# Designing a nanobody against FliJ

The target is the flagellar protein FliJ from *Buchnera aphidicola*.

Target sequence: MMKIQNIYLKKNKTLNQLEILTSYKKEYIKKMHAEMISGISVHCLINYQSFIVMLDHIIQENLCVIENDTKIIKESIENLTKNHINLKTWTYLNAINKQRILKIKTIKEQSINDNYTQLKFLKKDAYFNVGNNESHNISEQYD

Starting nanobody, numbered sequentially along the chain: QVQLQESGGGLVQPGGSLRLSCAASGTGSLSPFMGWYRQAPGKERELVASIYGSSYTQYAESVEGRFTISRDNVKNTLYLQMNSLKPEDTAMYYCRDEFGDSWGQGTQVTVSS

All structures and effects here are computational: a prediction, not an assay, decides each outcome.

## 1. T57I and E98W

With T57I in the nanobody's CDR2 loop and E98W in CDR3, the modelled interaction gets weaker. Both add hydrophobic surface, but neither this mutant nor the starting design has a reliable placement on FliJ, so contacts cannot explain the difference. The starting design remains the incumbent.

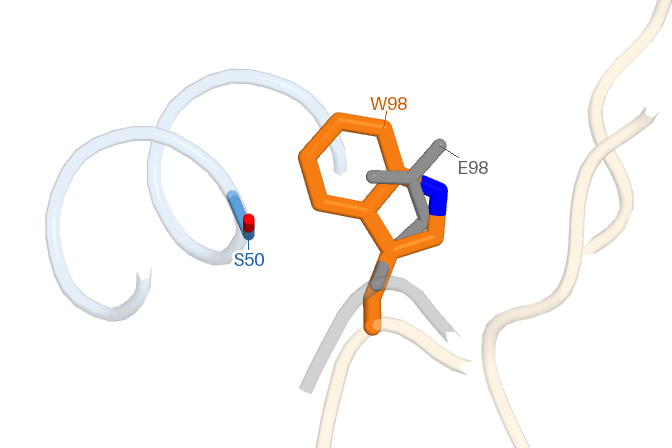
E98W near FliJ Ser50, with the old binder laid onto the new pose; close-ups show old side chains in gray, new ones in orange and target residues in blue. The close-ups each come from a single predicted structure, whose polar contacts are dashed; only those that persist from model to model count as bonds in the text.

## 2. Y52R and R96T

Combining Y52R with R96T is expected to reduce affinity. The pair adds a positive charge to CDR2 and removes one from CDR3. The binding position stays uncertain, and neither mutation is kept.

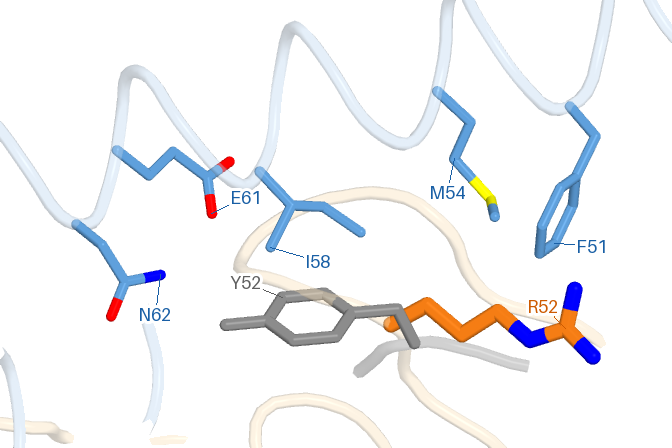
Y52R with FliJ Phe51, Met54, Ile58, Glu61 and Asn62.

## 3. Y52F and R96M

The Y52F, R96M mutant underperforms in silico. Phenylalanine keeps the ring without its hydroxyl, and methionine offers a long, uncharged chain. There is still no dependable interface to interpret.

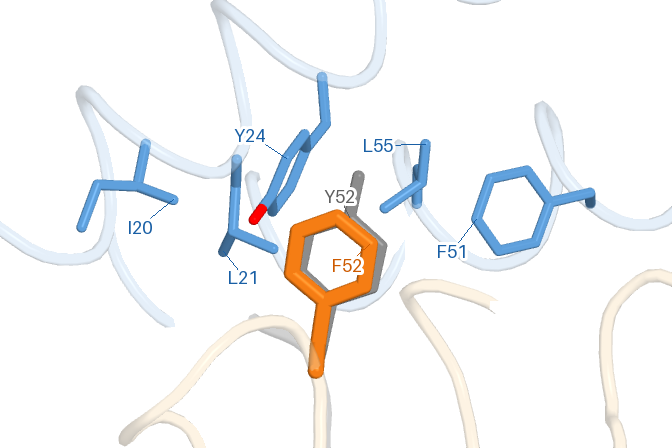
Y52F with FliJ Ile20, Leu21, Tyr24, Phe51 and Leu55, the old binder laid onto the new pose.

## 4. Y56G and F99Q

For Y56G with F99Q, the predicted effect is negative. CDR2 and CDR3 each give up an aromatic ring, and the nanobody still finds no well-defined site. The starting design stands.

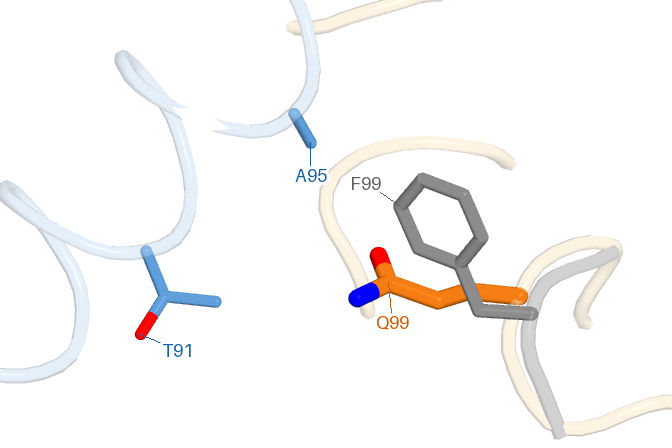
F99Q near FliJ Thr91 and Ala95, the old binder laid onto the new pose.

## 5. Y56H and Q58Y

Y56H and Q58Y, both in CDR2, are expected to enhance affinity greatly. The nanobody now settles on a helical surface of FliJ. Its His56 lies against the target's Met54 and Ile58 and hydrogen-bonds to the target's Glu61, while its Tyr58 covers FliJ Asn47, Ser50 and Phe51.

Both side chains combine a flat ring with polar atoms, which plausibly suits this mixed hydrophobic and polar patch. They arrive together, so they share the credit. This mutant becomes the incumbent.

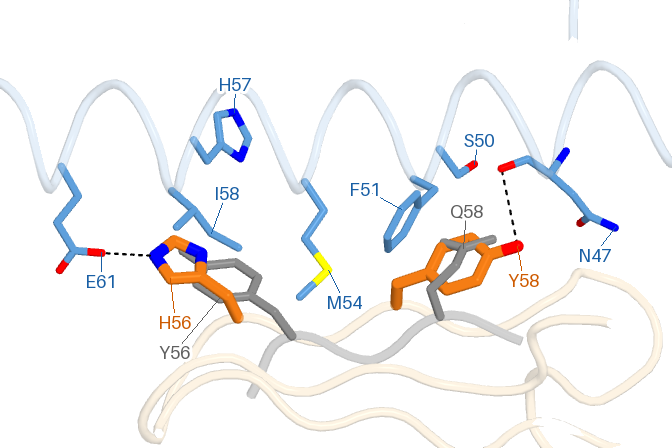
Q58Y and Y56H with FliJ Asn47, Ser50, Phe51, Met54, His57, Ile58 and Glu61.

## 6. F33L and H56Y

When F33L in CDR1 accompanies H56Y, the modelled interaction gets much weaker. In the incumbent, Phe33 nestles among FliJ Leu21, Tyr24, Phe51, Leu55 and Ile58, and His56 bonds to FliJ Glu61. The mutant has no reliable placement. Leucine may underfill the hydrophobic patch, or tyrosine may be too long to replace the histidine.

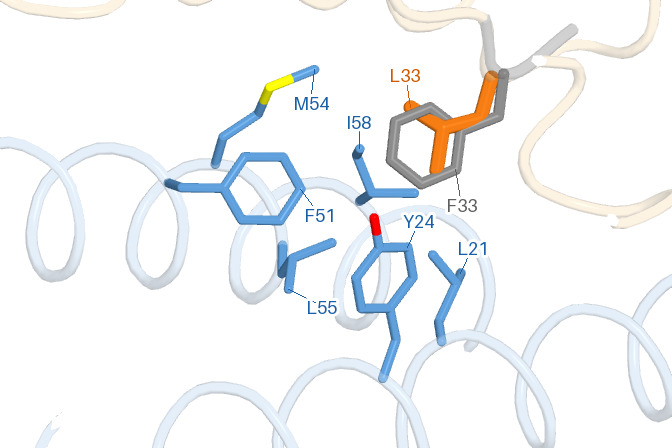
F33L laid onto the earlier pose, with FliJ Leu21, Tyr24, Phe51, Met54, Leu55 and Ile58.

## 7. Y58S and E98G

Y58S together with E98G is expected to hurt badly. Serine lacks the ring that Tyr58 lays over FliJ Asn47, Ser50 and Phe51. Glycine removes the Glu98 side chain, at a position that touches and hydrogen-bonds to FliJ Tyr24. Either loss could explain why the binding position becomes uncertain.

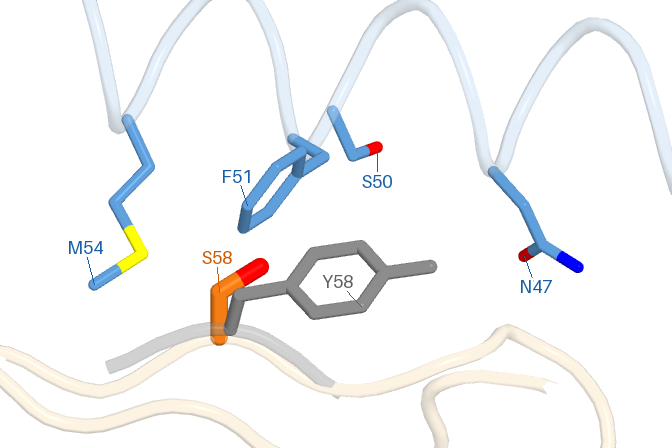
Y58S laid onto the earlier pose, with FliJ Asn47, Ser50, Phe51 and Met54.

## 8. T57V and Y58L

The T57V, Y58L mutant underperforms by a wide margin in silico, although it stays docked. Val57 only grazes FliJ Met54, as threonine does. Leu58 retains contact with the target's Ser50 and Phe51 and adds Met54, but misses Asn47. This suggests that tyrosine's reach and polarity matter alongside its hydrophobicity, though the valine may contribute to the decline.

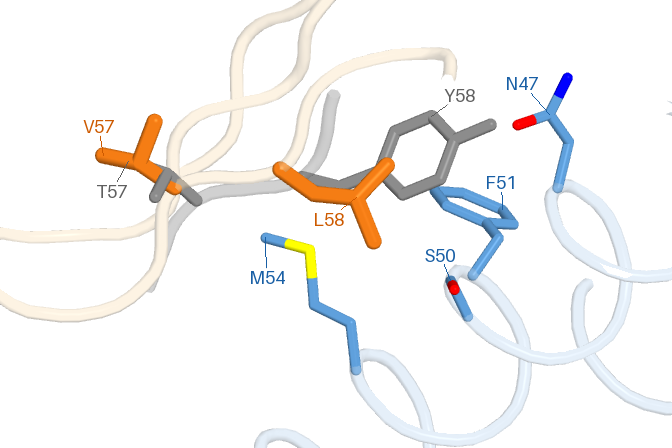
Y58L and T57V with FliJ Asn47, Ser50, Phe51 and Met54.

## 9. F33Y and I51L

The predicted effect of F33Y with I51L is strongly negative, and the complex loses its defined arrangement. The nanobody's Ile51, in CDR2, merely brushes FliJ Met54, whereas Phe33 is central. An added hydroxyl may be hard to accommodate among the target's Leu21, Phe51 and Leu55, but leucine's different branching could also disturb CDR2.

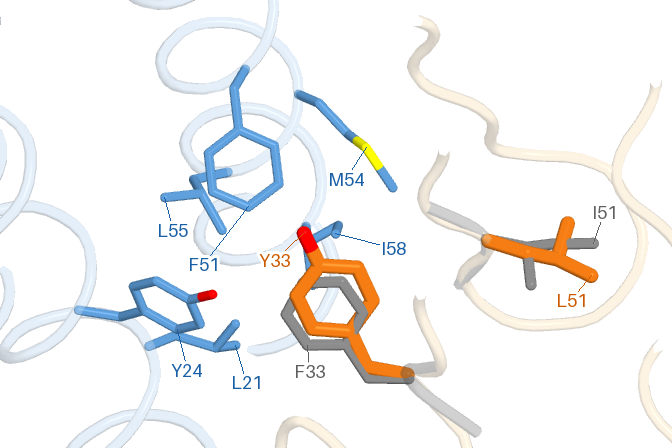
F33Y and I51L laid onto the earlier pose, with FliJ Leu21, Tyr24, Phe51, Met54, Leu55 and Ile58.

## 10. E98D and F99I

Two CDR3 mutations, E98D and F99I, are expected to reduce affinity sharply. Aspartate keeps the charge of Glu98 but may be too short to meet FliJ Tyr24. Isoleucine offers less surface than the Phe99 ring, which rests on FliJ Gln17, Ile20 and Leu21. No trustworthy pose remains.

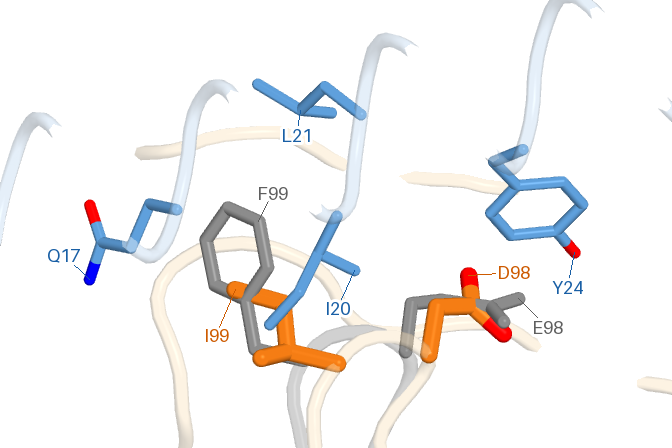
F99I and E98D laid onto the earlier pose, with FliJ Gln17, Ile20, Leu21 and Tyr24.

## 11. P32N and T57M

With P32N in CDR1 and T57M in CDR2, the modelled interaction gets stronger. The mutated residues' own contacts do not explain it. Pro32 skims FliJ Gln17 and Asn32 has no consistent partner, while Met57 grazes FliJ Met54 just as threonine does.

Nearby, the nanobody's Phe33 gains packing against that same Met54 and its Ser50 draws back from it, so the loops may be seated a little differently. Both mutations enter the incumbent.

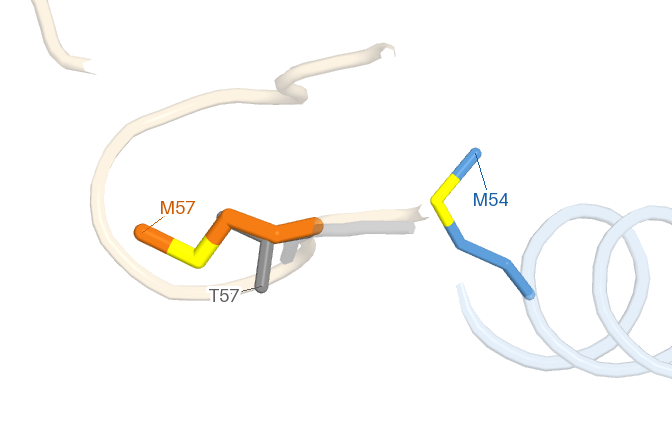
T57M beside FliJ Met54.

## 12. S50Y and Y52L

Pairing S50Y with Y52L in CDR2 is expected to hurt considerably, and the model no longer places the nanobody reliably. Its small Ser50 sits at the edge of FliJ Phe51 and Met54, where a tyrosine might crowd the interface. Its Tyr52 leans on FliJ Ile58 and hydrogen-bonds to Asn62, a bond that leucine's side chain cannot make.

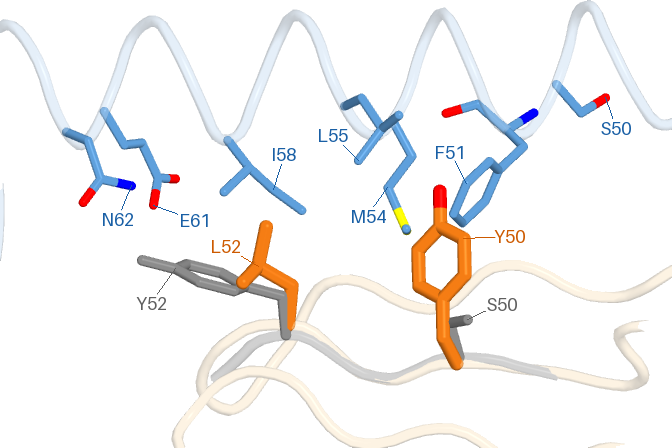
Y52L and S50Y laid onto the earlier pose, with FliJ Ser50, Phe51, Met54, Leu55, Ile58, Glu61 and Asn62.

## 13. Y52W and R96Q

The mutant carrying Y52W and R96Q underperforms heavily in silico. Tryptophan is bulkier than Tyr52 and has no hydroxyl to offer FliJ Asn62. Glutamine is shorter than Arg96, which hydrogen-bonds to FliJ Tyr24. The docking becomes uncertain, and either mutation could be responsible.

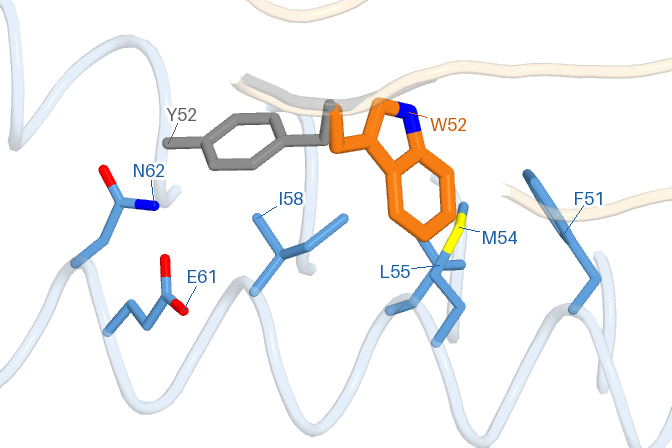
Y52W laid onto the earlier pose, with FliJ Phe51, Met54, Leu55, Ile58, Glu61 and Asn62.

## 14. F33L and H56Y

F33L and H56Y return, now alongside Asn32 and Met57, and the predicted effect is strongly negative. This time the nanobody shifts. Leu33 meets FliJ Met32 and Met36, away from the patch Phe33 occupies, and Tyr56 lies against FliJ Lys25, Lys26 and Ile29, without histidine's bond to the target's Glu61.

The nanobody's Tyr52, Tyr58 and Glu61 also lose their respective contacts with FliJ Asn62, Ser50 and Ile46. The new contacts apparently cannot replace the old network.

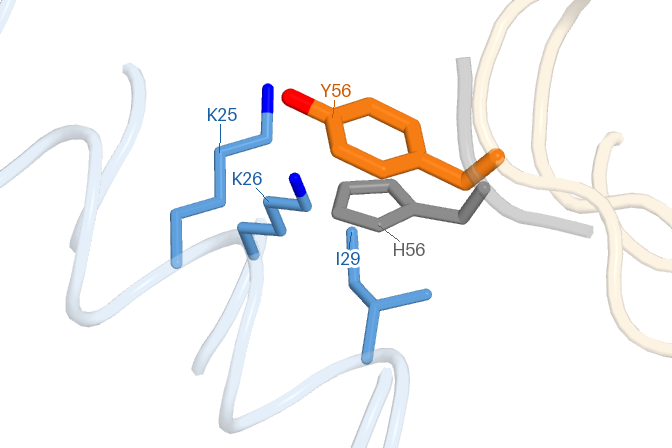
H56Y with FliJ Lys25, Lys26 and Ile29, the old binder laid onto the new pose.

## 15. F33I and M57G

F33I plus M57G makes the modelled interaction far weaker, leaving no clear binding position. Isoleucine may fail to span FliJ Leu21, Tyr24, Phe51, Met54 and Leu55 as the Phe33 ring does. Met57 has little direct contact to lose, although glycine could loosen CDR2.

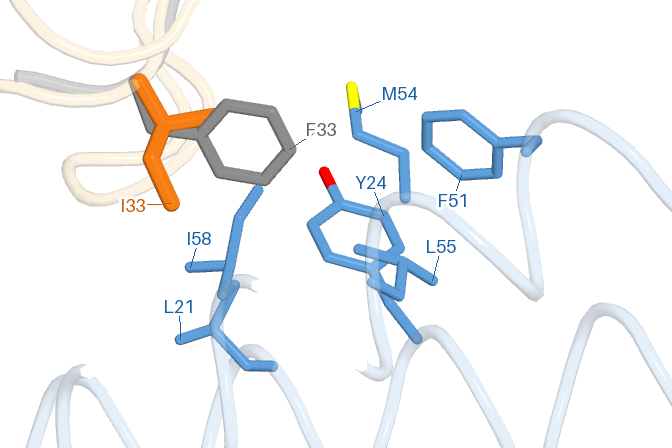
F33I laid onto the earlier pose, with FliJ Leu21, Tyr24, Phe51, Met54, Leu55 and Ile58.

## 16. Y52W and F99H

Y52W, this time with F99H, is expected to reduce affinity substantially. The hydroxyl at the position facing FliJ Asn62 is gone, and a smaller, more polar ring replaces the phenylalanine resting on FliJ Gln17, Ile20 and Leu21. Without a dependable pose, the two costs cannot be separated.

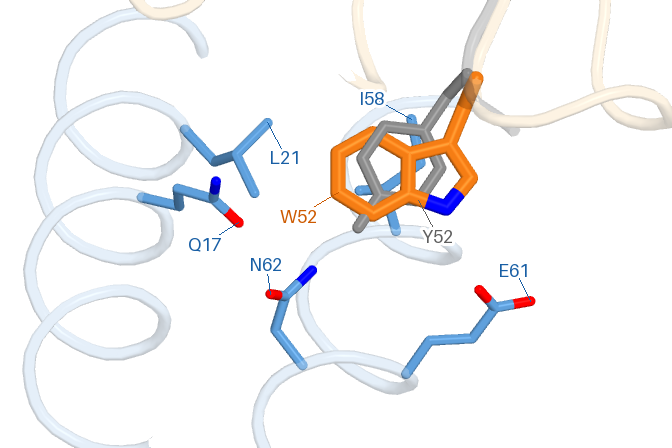
Y52W laid onto the earlier pose, with FliJ Gln17, Leu21, Ile58, Glu61 and Asn62.

## 17. Y52I and R96L

For Y52I with R96L, the predicted effect is steeply negative, and the placement is unreliable. Neither aliphatic side chain can reproduce the incumbent's hydrogen bonds, from Tyr52 to FliJ Asn62 and from Arg96 to FliJ Tyr24. Every replacement of Tyr52 so far accompanies a decline, though always with a second mutation present.

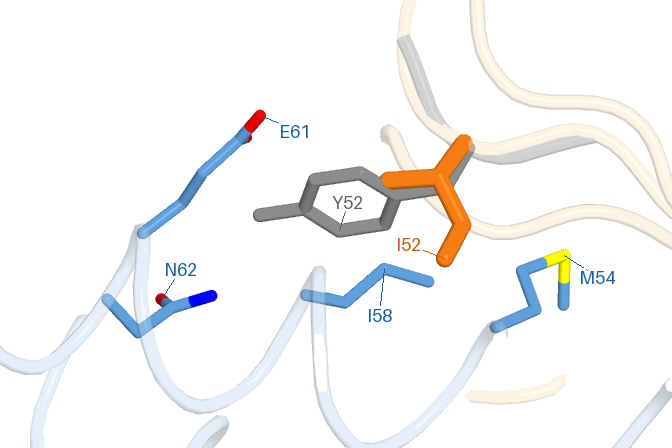
Y52I laid onto the earlier pose, with FliJ Met54, Ile58, Glu61 and Asn62.

## 18. R96F and E98F

The CDR3 mutant R96F, E98F outperforms the incumbent in silico. Phe96 trades arginine's hydrogen bond to FliJ Tyr24 for packing against it. Phe98, like the glutamate, lies against Tyr24; it hydrogen-bonds to that residue through the backbone and also reaches FliJ Phe51. Elsewhere, the nanobody's Tyr37 gains a hydrogen bond to FliJ Tyr28, and Phe33 loses its packing on Tyr24.

An aromatic cluster plausibly suits this spot better than two charges. That need not hold for every ring or context: Trp98 is part of a weaker mutant in the undocked starting design. Both mutations are kept.

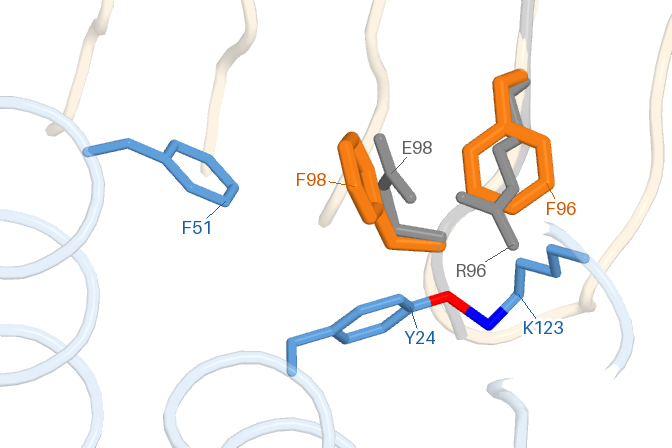
E98F and R96F with FliJ Tyr24, Phe51 and Lys123, the old binder laid onto the new pose.

## What FliJ wants from a binder

The best design carries P32N, Y56H, T57M, Q58Y, R96F and E98F. It has a well-defined modelled interface and is predicted to bind far better than the starting nanobody.

Final sequence: QVQLQESGGGLVQPGGSLRLSCAASGTGSLSNFMGWYRQAPGKERELVASIYGSSHMYYAESVEGRFTISRDNVKNTLYLQMNSLKPEDTAMYYCFDFFGDSWGQGTQVTVSS

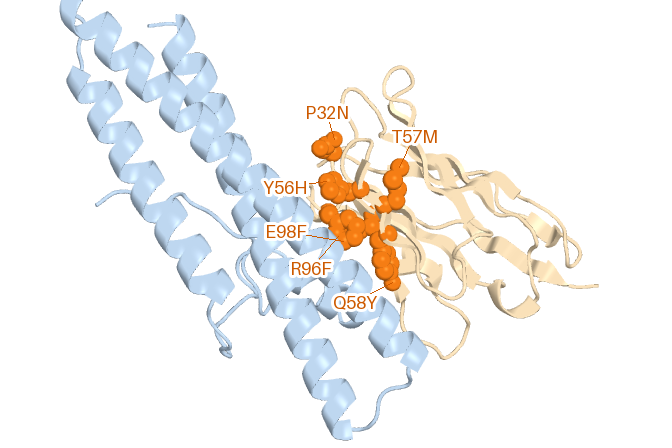
The final complex, with FliJ in pale blue, the nanobody in pale orange and side chains that differ from the start as orange spheres.

The predictions favor phenylalanines over the hydrophobic part of FliJ's helices. The nanobody's Phe33 covers the target's Leu21, Phe51, Met54 and Leu55, and Phe99 covers Gln17, Ile20 and Leu21. Phe96 and Phe98 gather around FliJ Tyr24, while Phe98 and framework Leu47 meet FliJ Phe51.

Around this core, they favor rings with polar groups: Tyr52 for FliJ Ile58 and Asn62, His56 for FliJ Met54, Ile58 and Glu61, and Tyr58 for FliJ Asn47, Ser50, Phe51 and Met54. The framework adds hydrogen bonds, from Tyr37 to the target's Tyr28 and from the nanobody's Glu61 to the target's His43 and Asn47.

The predictions disfavor mutants that replace the nanobody's Phe33, Tyr52, His56, Tyr58 or Phe99, even conservatively, as well as the one that enlarges its Ser50. Because every mutation comes paired with another, these single-position preferences remain inferences.